Mutating a minibinder against a fungal gamma-glutamylcyclotransferase

The target was a putative gamma-glutamylcyclotransferase from Mortierellaceae.

Target sequence: MTDPHPCFFYGSLMSTRVLNSVTRPGPEANLYTVPAAIRGYVRYSYHNEPYPGMIATKEEGCIVEGLLVFGHSLMDRFRLDQFEGSEYTREILSVKVLAPVPGDFNVMNGKKPLAAGDVIQSYVYVFTGPHAHLDQSRPWDYEAFKRDHLELWMSTSSDFV

Starting binder: GLRAQIAALEREFATLAAQFTAKVEEVKRLKAEIEATGGGEGAPEKEARIKILKGEMAVLEAKLEVVHKQIQKLEKELAEQEARENQ

Modelled complex:
């Protein structure tokens, strides 16, 4: 049995266009997306790049909001692993859902429905490369990414290794 | 049993995925070497190696797809078997 944990996205993959370009879902894909948050992390811009890295922090009250996606396959996770590369590590971390999730999508937890505020285990791609690669003076802004970088990203990043 | 078969296929998937990742890293290293020399000495040989690696990666991805479909088929069979046993 593949491990069907959902995946939490906090960067460029929050765009459905970017995510679909990576996983290339077929007609049988059955995905569910909900807003979510992770506590104890901060999200910085990668130096001279339009995407972020997220690292753990001891600072109180730090929360990163993002999207939690249920229903990815083993092959989807392989493609995500290749997209994220060696500077990011897929970890299993606690994430809070911010909206209800139908039970059918919560496979790892007995198909129990989730309510807003529930905490579950999720895959998360945490930045584990050198912290000098992150511009810790520049928090990453998803709306700025969409406005200023998304179209160029889509036109130039289709050639992953 | 079905669980043992699925576990074996998951190990095969992991082996193929690791082989794919290793080739990705080699392509990155070769590209960095070409850039470092400005496309000078050795670049044509490195570009040829990159082309070979990308072909091997395509074969590995095709194998990963086959193994993945086999896992999905067996997971469906296991779910049906378990549903019958719980009645």
């Amino acid at each position: 049995m593949t491990d069907p944990h959902p995946c939490f996205f906090y960067g460029s993959l929050m765009s459905t266009r970017v995510l679909n370009s990576v996983t290339r879902p077929g007609p049988e894909a059955n995905l569910y997306t909900v807003p979510a948050a992770i506590r104890g992390y901060v999200r910085y811009s990668y130096h001279n790049e339009p995407y972020p890295g997220m690292i753990a922090t001891k600072e109180e009250g730090c929360i990163v909001e993002g999207l939690l996606v249920f229903g990815h396959s083993l092959m989807d996770r392989f493609r995500l692993d290749q997209f994220e590369g060696s500077e990011y590590t897929r970890e299993i971390l606690s994430v809070k859902v911010l909206a209800p999730v139908p039970g059918d999508f919560n496979v790892m937890n007995g198909k129990k429905p989730l309510a807003a505020g529930d905490v579950i285990q999720s895959y998360v791609y945490v930045f584990t490369g050198p912290h000098a690669h992150l511009d810790q003076s520049r928090p990453w802004d998803y709306e700025a990414f969409k406005r200023d970088h998304l179209e160029l990203w889509m036109s130039t990043s289709s050639d992953f290794v | 049993g079905l669980r043992a078969q699925i576990a074996a296929l998951e190990r095969e998937f992991a082996t193929l995925a690791a082989q794919f990742t290793a080739k990705v890293e080699e392509v990155k290293r070769l590209k960095a070497e070409i850039e470092a020399t400005g496309g000078g000495e050795g670049a044509p040989e490195k570009e040829a190696r990159i082309k070979i690696l990308k072909g091997e990666m395509a074969v590995l991805e095709a194998k990963l797809e086959v193994v993945h479909k086999q896992i999905q088929k067996l997971e469906k069979e296991l779910a049906e078997q378990e549903a019958r046993e719980n009645q």

Every structure described here, and every gain, loss or lack of change in binding, was a computational estimate rather than a measurement.

The first mutant combined K28Y and L64W, and it was far less likely to bind, by the model, than the starting design, which remained the incumbent. Leu64, on the binder's second helix, had packed against the target's Met75 and Phe78, while Lys28, on its first helix, had no regular partner. The mutant could not be placed reliably on the target. Tryptophan may have been too bulky for the leucine's space, though the mutations were not tested separately.

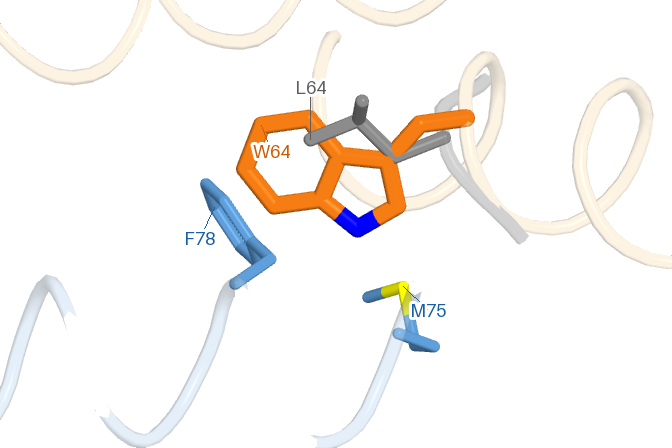
L64W beside target Met75 and Phe78, overlaid on the earlier pose, with the old side chain gray, the new one orange and target residues blue. In every panel, a dashed line is a polar contact in that particular model; the text follows the consensus of the predictions, so the two can differ.

With A17W and E61M, computed binding fell steeply. Binder Ala17, on the first helix, had rested against target Phe78. Binder Glu61, on the second, had formed salt bridges with target Arg24 and Arg79 and touched Met75. No dependable complex emerged. Methionine cannot pair with arginine as a carboxylate does, and tryptophan needs much more room than alanine, so either mutation could have been responsible.

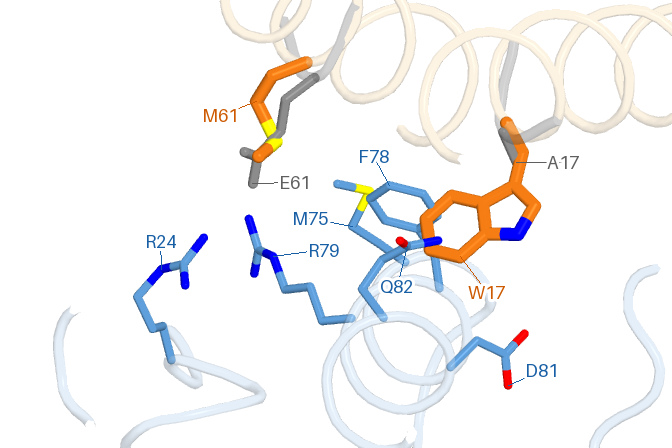
E61M and A17W overlaid on the earlier pose, with target Arg24, Met75, Phe78, Arg79, Asp81 and Gln82.

Pairing A17L with E65F also sent computed binding far down. Glu65, on the binder's second helix, had packed on target Met75 and made a salt bridge with Arg79. Phenylalanine could in principle offer the packing, but not the charge, and leucine added bulk where the binder met target Phe78. The mutant's position was too uncertain to show which mattered.

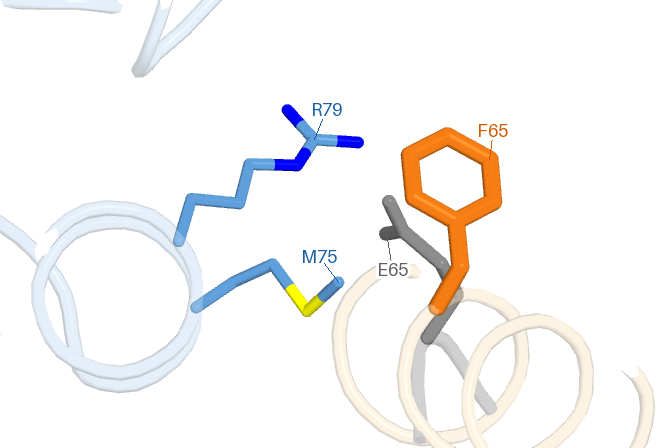
E65F with target Met75 and Arg79.

The mutant carrying A17I and E25L was less likely to bind, by the model. Binder Ile17 still packed on target Phe78, and Leu25 gave up only the glutamate's faint contact with target Ser86. Elsewhere, however, binder Phe13 lost its packing on Phe78, and binder Thr21 lost its hydrogen bond to target Gln82. Residues 13, 17 and 21 line one face of the first helix, so a larger side chain in the middle may have pushed its neighbors away from their partners.

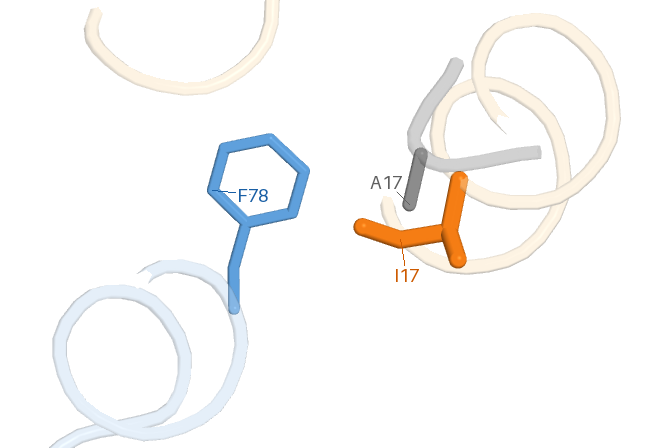
A17I with target Phe78.

A17Y and E61W together lowered computed binding sharply, and the model found no convincing arrangement of the two proteins. A large ring had replaced the small methyl group facing target Phe78, and another had replaced the acid between target Arg24 and Arg79. Crowding and lost charge pairing were both plausible causes.

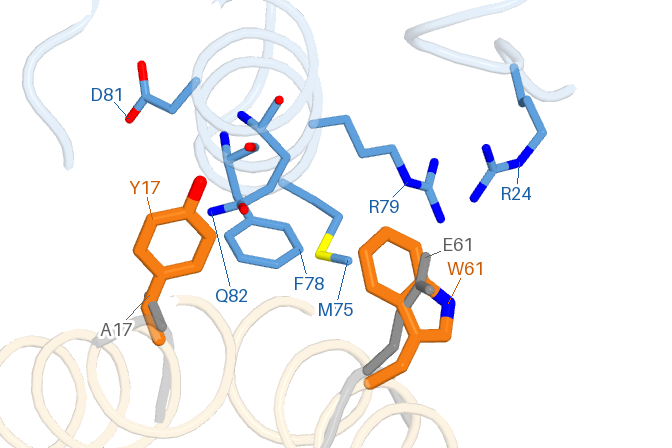
E61W and A17Y overlaid on the earlier pose, with target Arg24, Met75, Phe78, Arg79, Asp81 and Gln82.

Next came E10N with A17M, which left the binder much less likely to bind, by the model. Glu10, on the binder's first helix, had packed against target Met1 and hydrogen-bonded to its backbone, which the shorter asparagine might not reach. Methionine is flexible but may still have been too long to sit against target Phe78. With no trustworthy pose, neither idea could be checked.

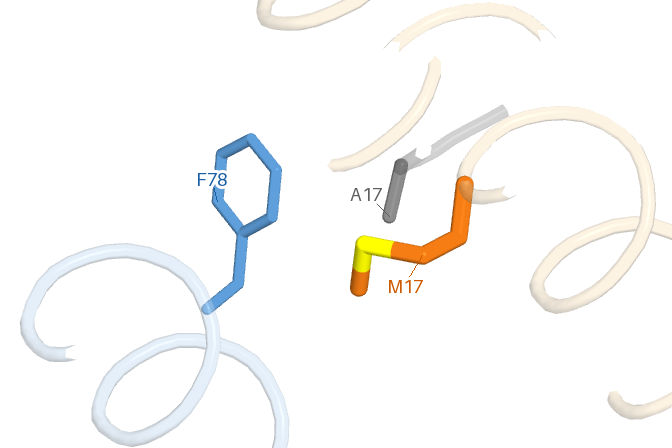
A17M with target Phe78.

For F13Y with F20M, computed binding dropped a long way, and no clear binding mode remained. Both phenylalanines sat on the binder's first helix, Phe13 against target Leu74, Met75 and Phe78, and Phe20 against Phe78 and Gln82. A hydroxyl at position 13 may have been costly to bury among nonpolar groups, while methionine at position 20 lacked the ring's broad, rigid surface.

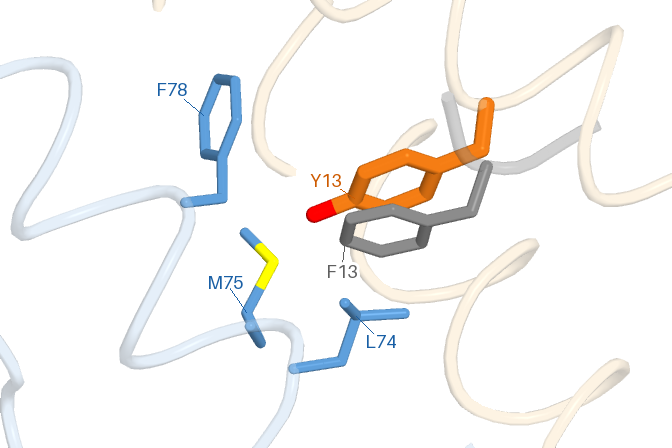
F13Y with target Leu74, Met75 and Phe78.

Combining F13L and L64G made the design far less likely to bind, by the model, and left its placement unresolved. Both mutations removed nonpolar surface from binder residues that had covered target Met75 and Phe78. Glycine also tends to destabilize a helix, so the binder's own shape may have suffered.

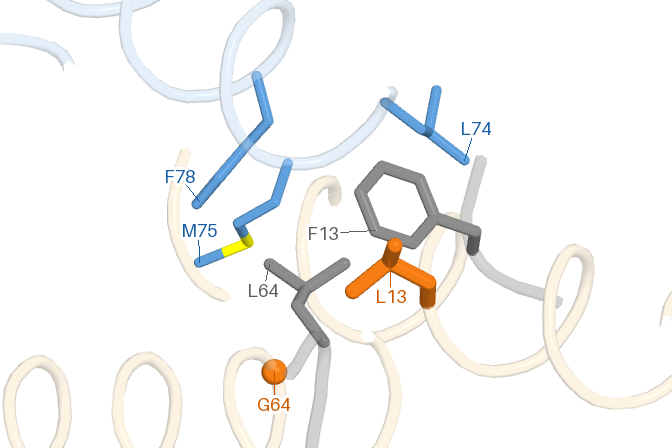
F13L and L64G with target Leu74, Met75 and Phe78.

Computed binding went down heavily with E10W and L64A, again without a credible complex. Tryptophan put a bulky ring where the binder's glutamate had bonded to the backbone of target Met1. Alanine suits a helix but was probably too short to reach target Met75 and Phe78 as the leucine had.

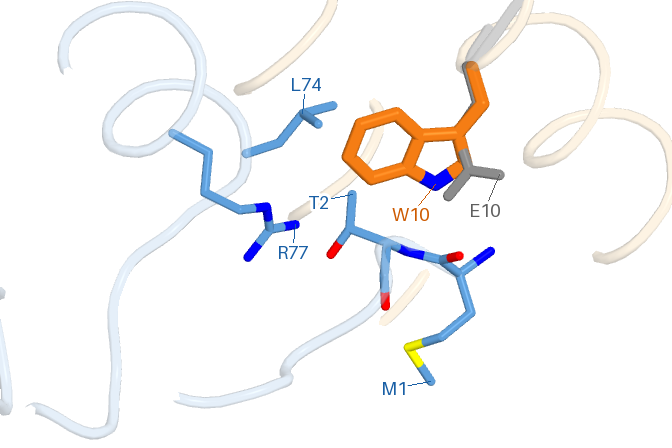
E10W overlaid on the earlier pose, with target Met1, Thr2, Leu74 and Arg77.

A17L returned, this time with V24L, and the mutant was much less likely to bind, by the model. Despite its size, binder Leu17 only grazed target Phe78, and binder Leu24, further along the first helix, brushed target Gln82 as lightly as the valine had. Binder Glu61 picked up packing on Phe78 but lost its salt bridge to target Arg24. The binder's Phe13 again lost Phe78, and its Thr21 lost the bond to Gln82. These last losses echoed the isoleucine mutant and suggested that bulk at position 17 disturbed the seating of the helix.

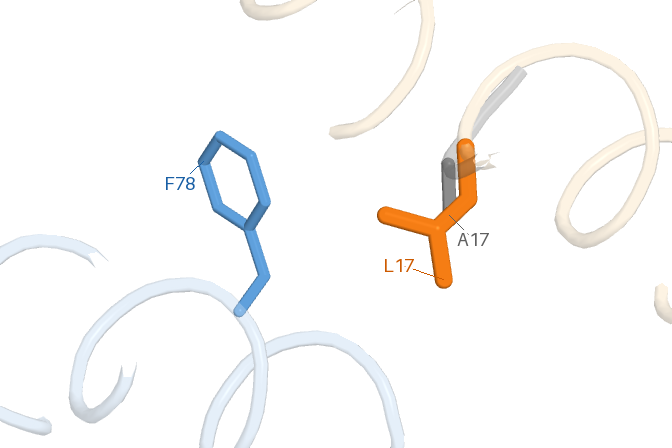
A17L with target Phe78, the old binder overlaid on the new pose.

K54M and L64K produced a large fall in computed binding, and the model could not settle on a pose. Lys54, on the binder's second helix, had only skimmed target Val161. The likelier cause was binder Lys64, which brought a charge to a spot that had packed against target Met75 and Phe78. Tryptophan, glycine, alanine and lysine had now all fared poorly in place of this leucine, although always alongside another mutation.

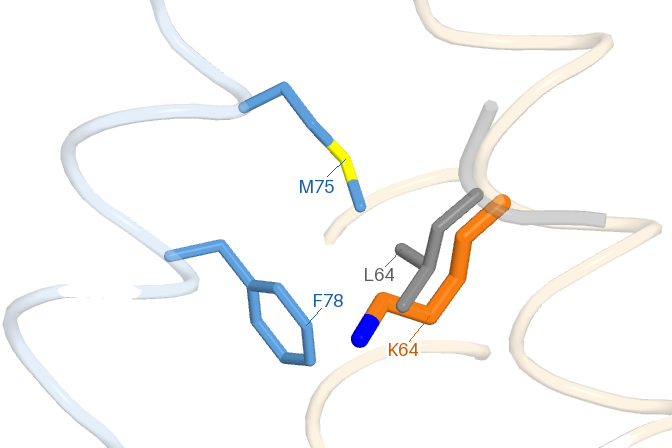
L64K overlaid on the earlier pose, with target Met75 and Phe78.

With F13L and F20W, the design was far less likely to bind, by the model. Binder Leu13 kept only target Leu74, whereas Trp20 spread across target Met75, Phe78, Arg79 and Gln82, and the whole binder shifted. Its Val24 now packed on Gln82, its Glu25 hydrogen-bonded to that residue, and its His68 bonded to target Thr2. In exchange, binder Thr21 lost Gln82 and binder Glu65 lost both Met75 and Arg79. The new contacts apparently did not make up for those displaced.

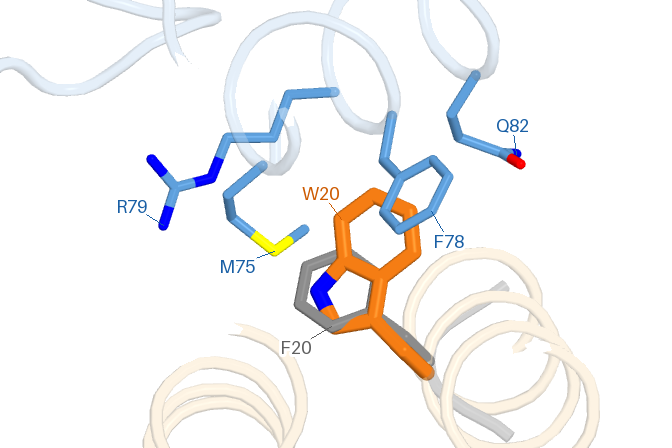
F20W with target Met75, Phe78, Arg79 and Gln82, the old binder overlaid on the new pose.

E10L with F20Y raised computed binding, and this mutant became the incumbent. Binder Tyr20 packed on target Phe78 and Gln82, just as the phenylalanine had. Binder Leu10 gave up the hydrogen bond and packing with target Met1 and lay only lightly against Leu74, so those Met1 contacts appeared dispensable. Tyrosine kept the ring and added a hydroxyl, which may have suited a spot near a polar glutamine, and leucine favors helices. Still, the contacts did not explain the gain, and neither mutation could be credited alone.

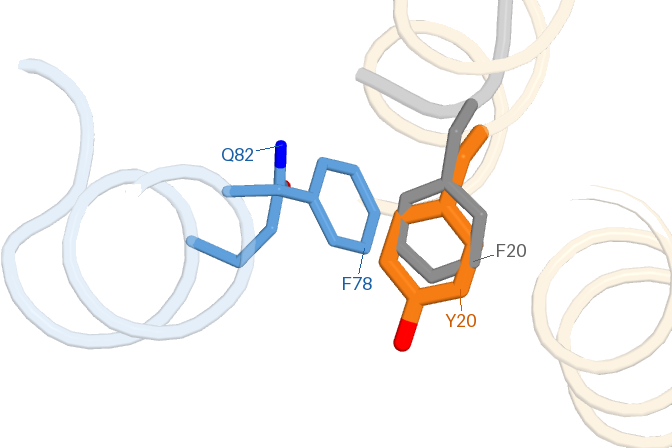
F20Y with target Phe78 and Gln82.

Adding A17T and V24A to that incumbent gave a design more likely to bind, by the model, and both mutations were carried forward. Binder Thr17 packed on target Phe78, and binder Ala24 kept a marginal contact with Gln82. Binder Glu61 also regained the packing on target Met75 seen in the starting design. Threonine was smaller than every other replacement tried at position 17, consistent with a tight space that allowed only a little growth. Trimming the valine may also have helped the helix settle, but the two effects could not be separated.

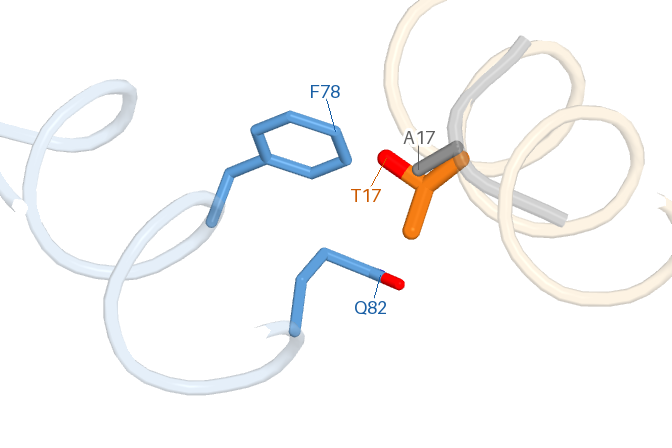
A17T with target Phe78 and Gln82.

When E65R and E75D were made on the new incumbent, computed binding went down, and neither was kept. Binder Arg65 still packed on target Met75, but it placed a positive charge near target Arg79, probably turning an attraction into a repulsion. Near the end of the binder's second helix, Asp75 kept the packing on target Met1 but lost the glutamate's hydrogen bond to the backbone of Thr2, perhaps because it was one carbon shorter.

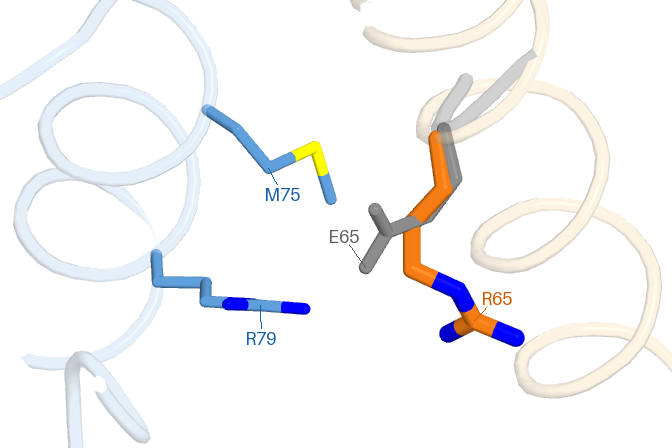
E65R with target Met75 and Arg79.

The best design overall therefore carried E10L, A17T, F20Y and V24A. By the model, it was far more likely to bind than the starting design, and its interface was predicted with confidence.

Final binder: GLRAQIAALLREFATLTAQYTAKAEEVKRLKAEIEATGGGEGAPEKEARIKILKGEMAVLEAKLEVVHKQIQKLEKELAEQEARENQ

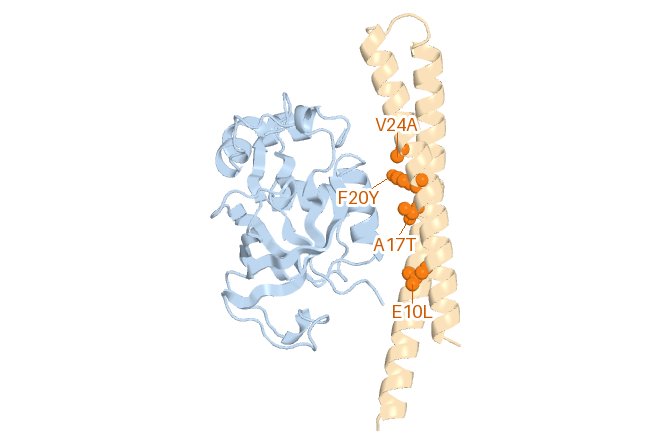
The final complex, with the target pale blue, the binder pale orange and the side chains that differ from the start as orange spheres.

Taken together, the predictions favored a binder that closely covered the target's helical patch of Leu74, Met75 and Phe78. On the binder, that meant phenylalanine at position 13, leucine at 64 and a small residue, threonine or alanine, at 17, with His68 packing on target Leu74 and Met75. Toward target Gln82, they favored tyrosine or phenylalanine at binder position 20, the hydrogen bond from Thr21 and a small side chain at 24. Around the patch, they favored glutamates at binder positions 61 and 65, opposite the target's arginines, and at 75, within reach of the backbone of target Thr2.

The predictions disfavored large residues at binder position 17, tryptophan at 20, leucine or tyrosine at 13, and a much larger, much smaller or charged residue at 64. They also went against removing or reversing the negative charges facing target Arg24 and Arg79. Because mutations always came in pairs, these preferences were inferences, best supported where a pattern recurred with different partners, as at positions 17 and 64.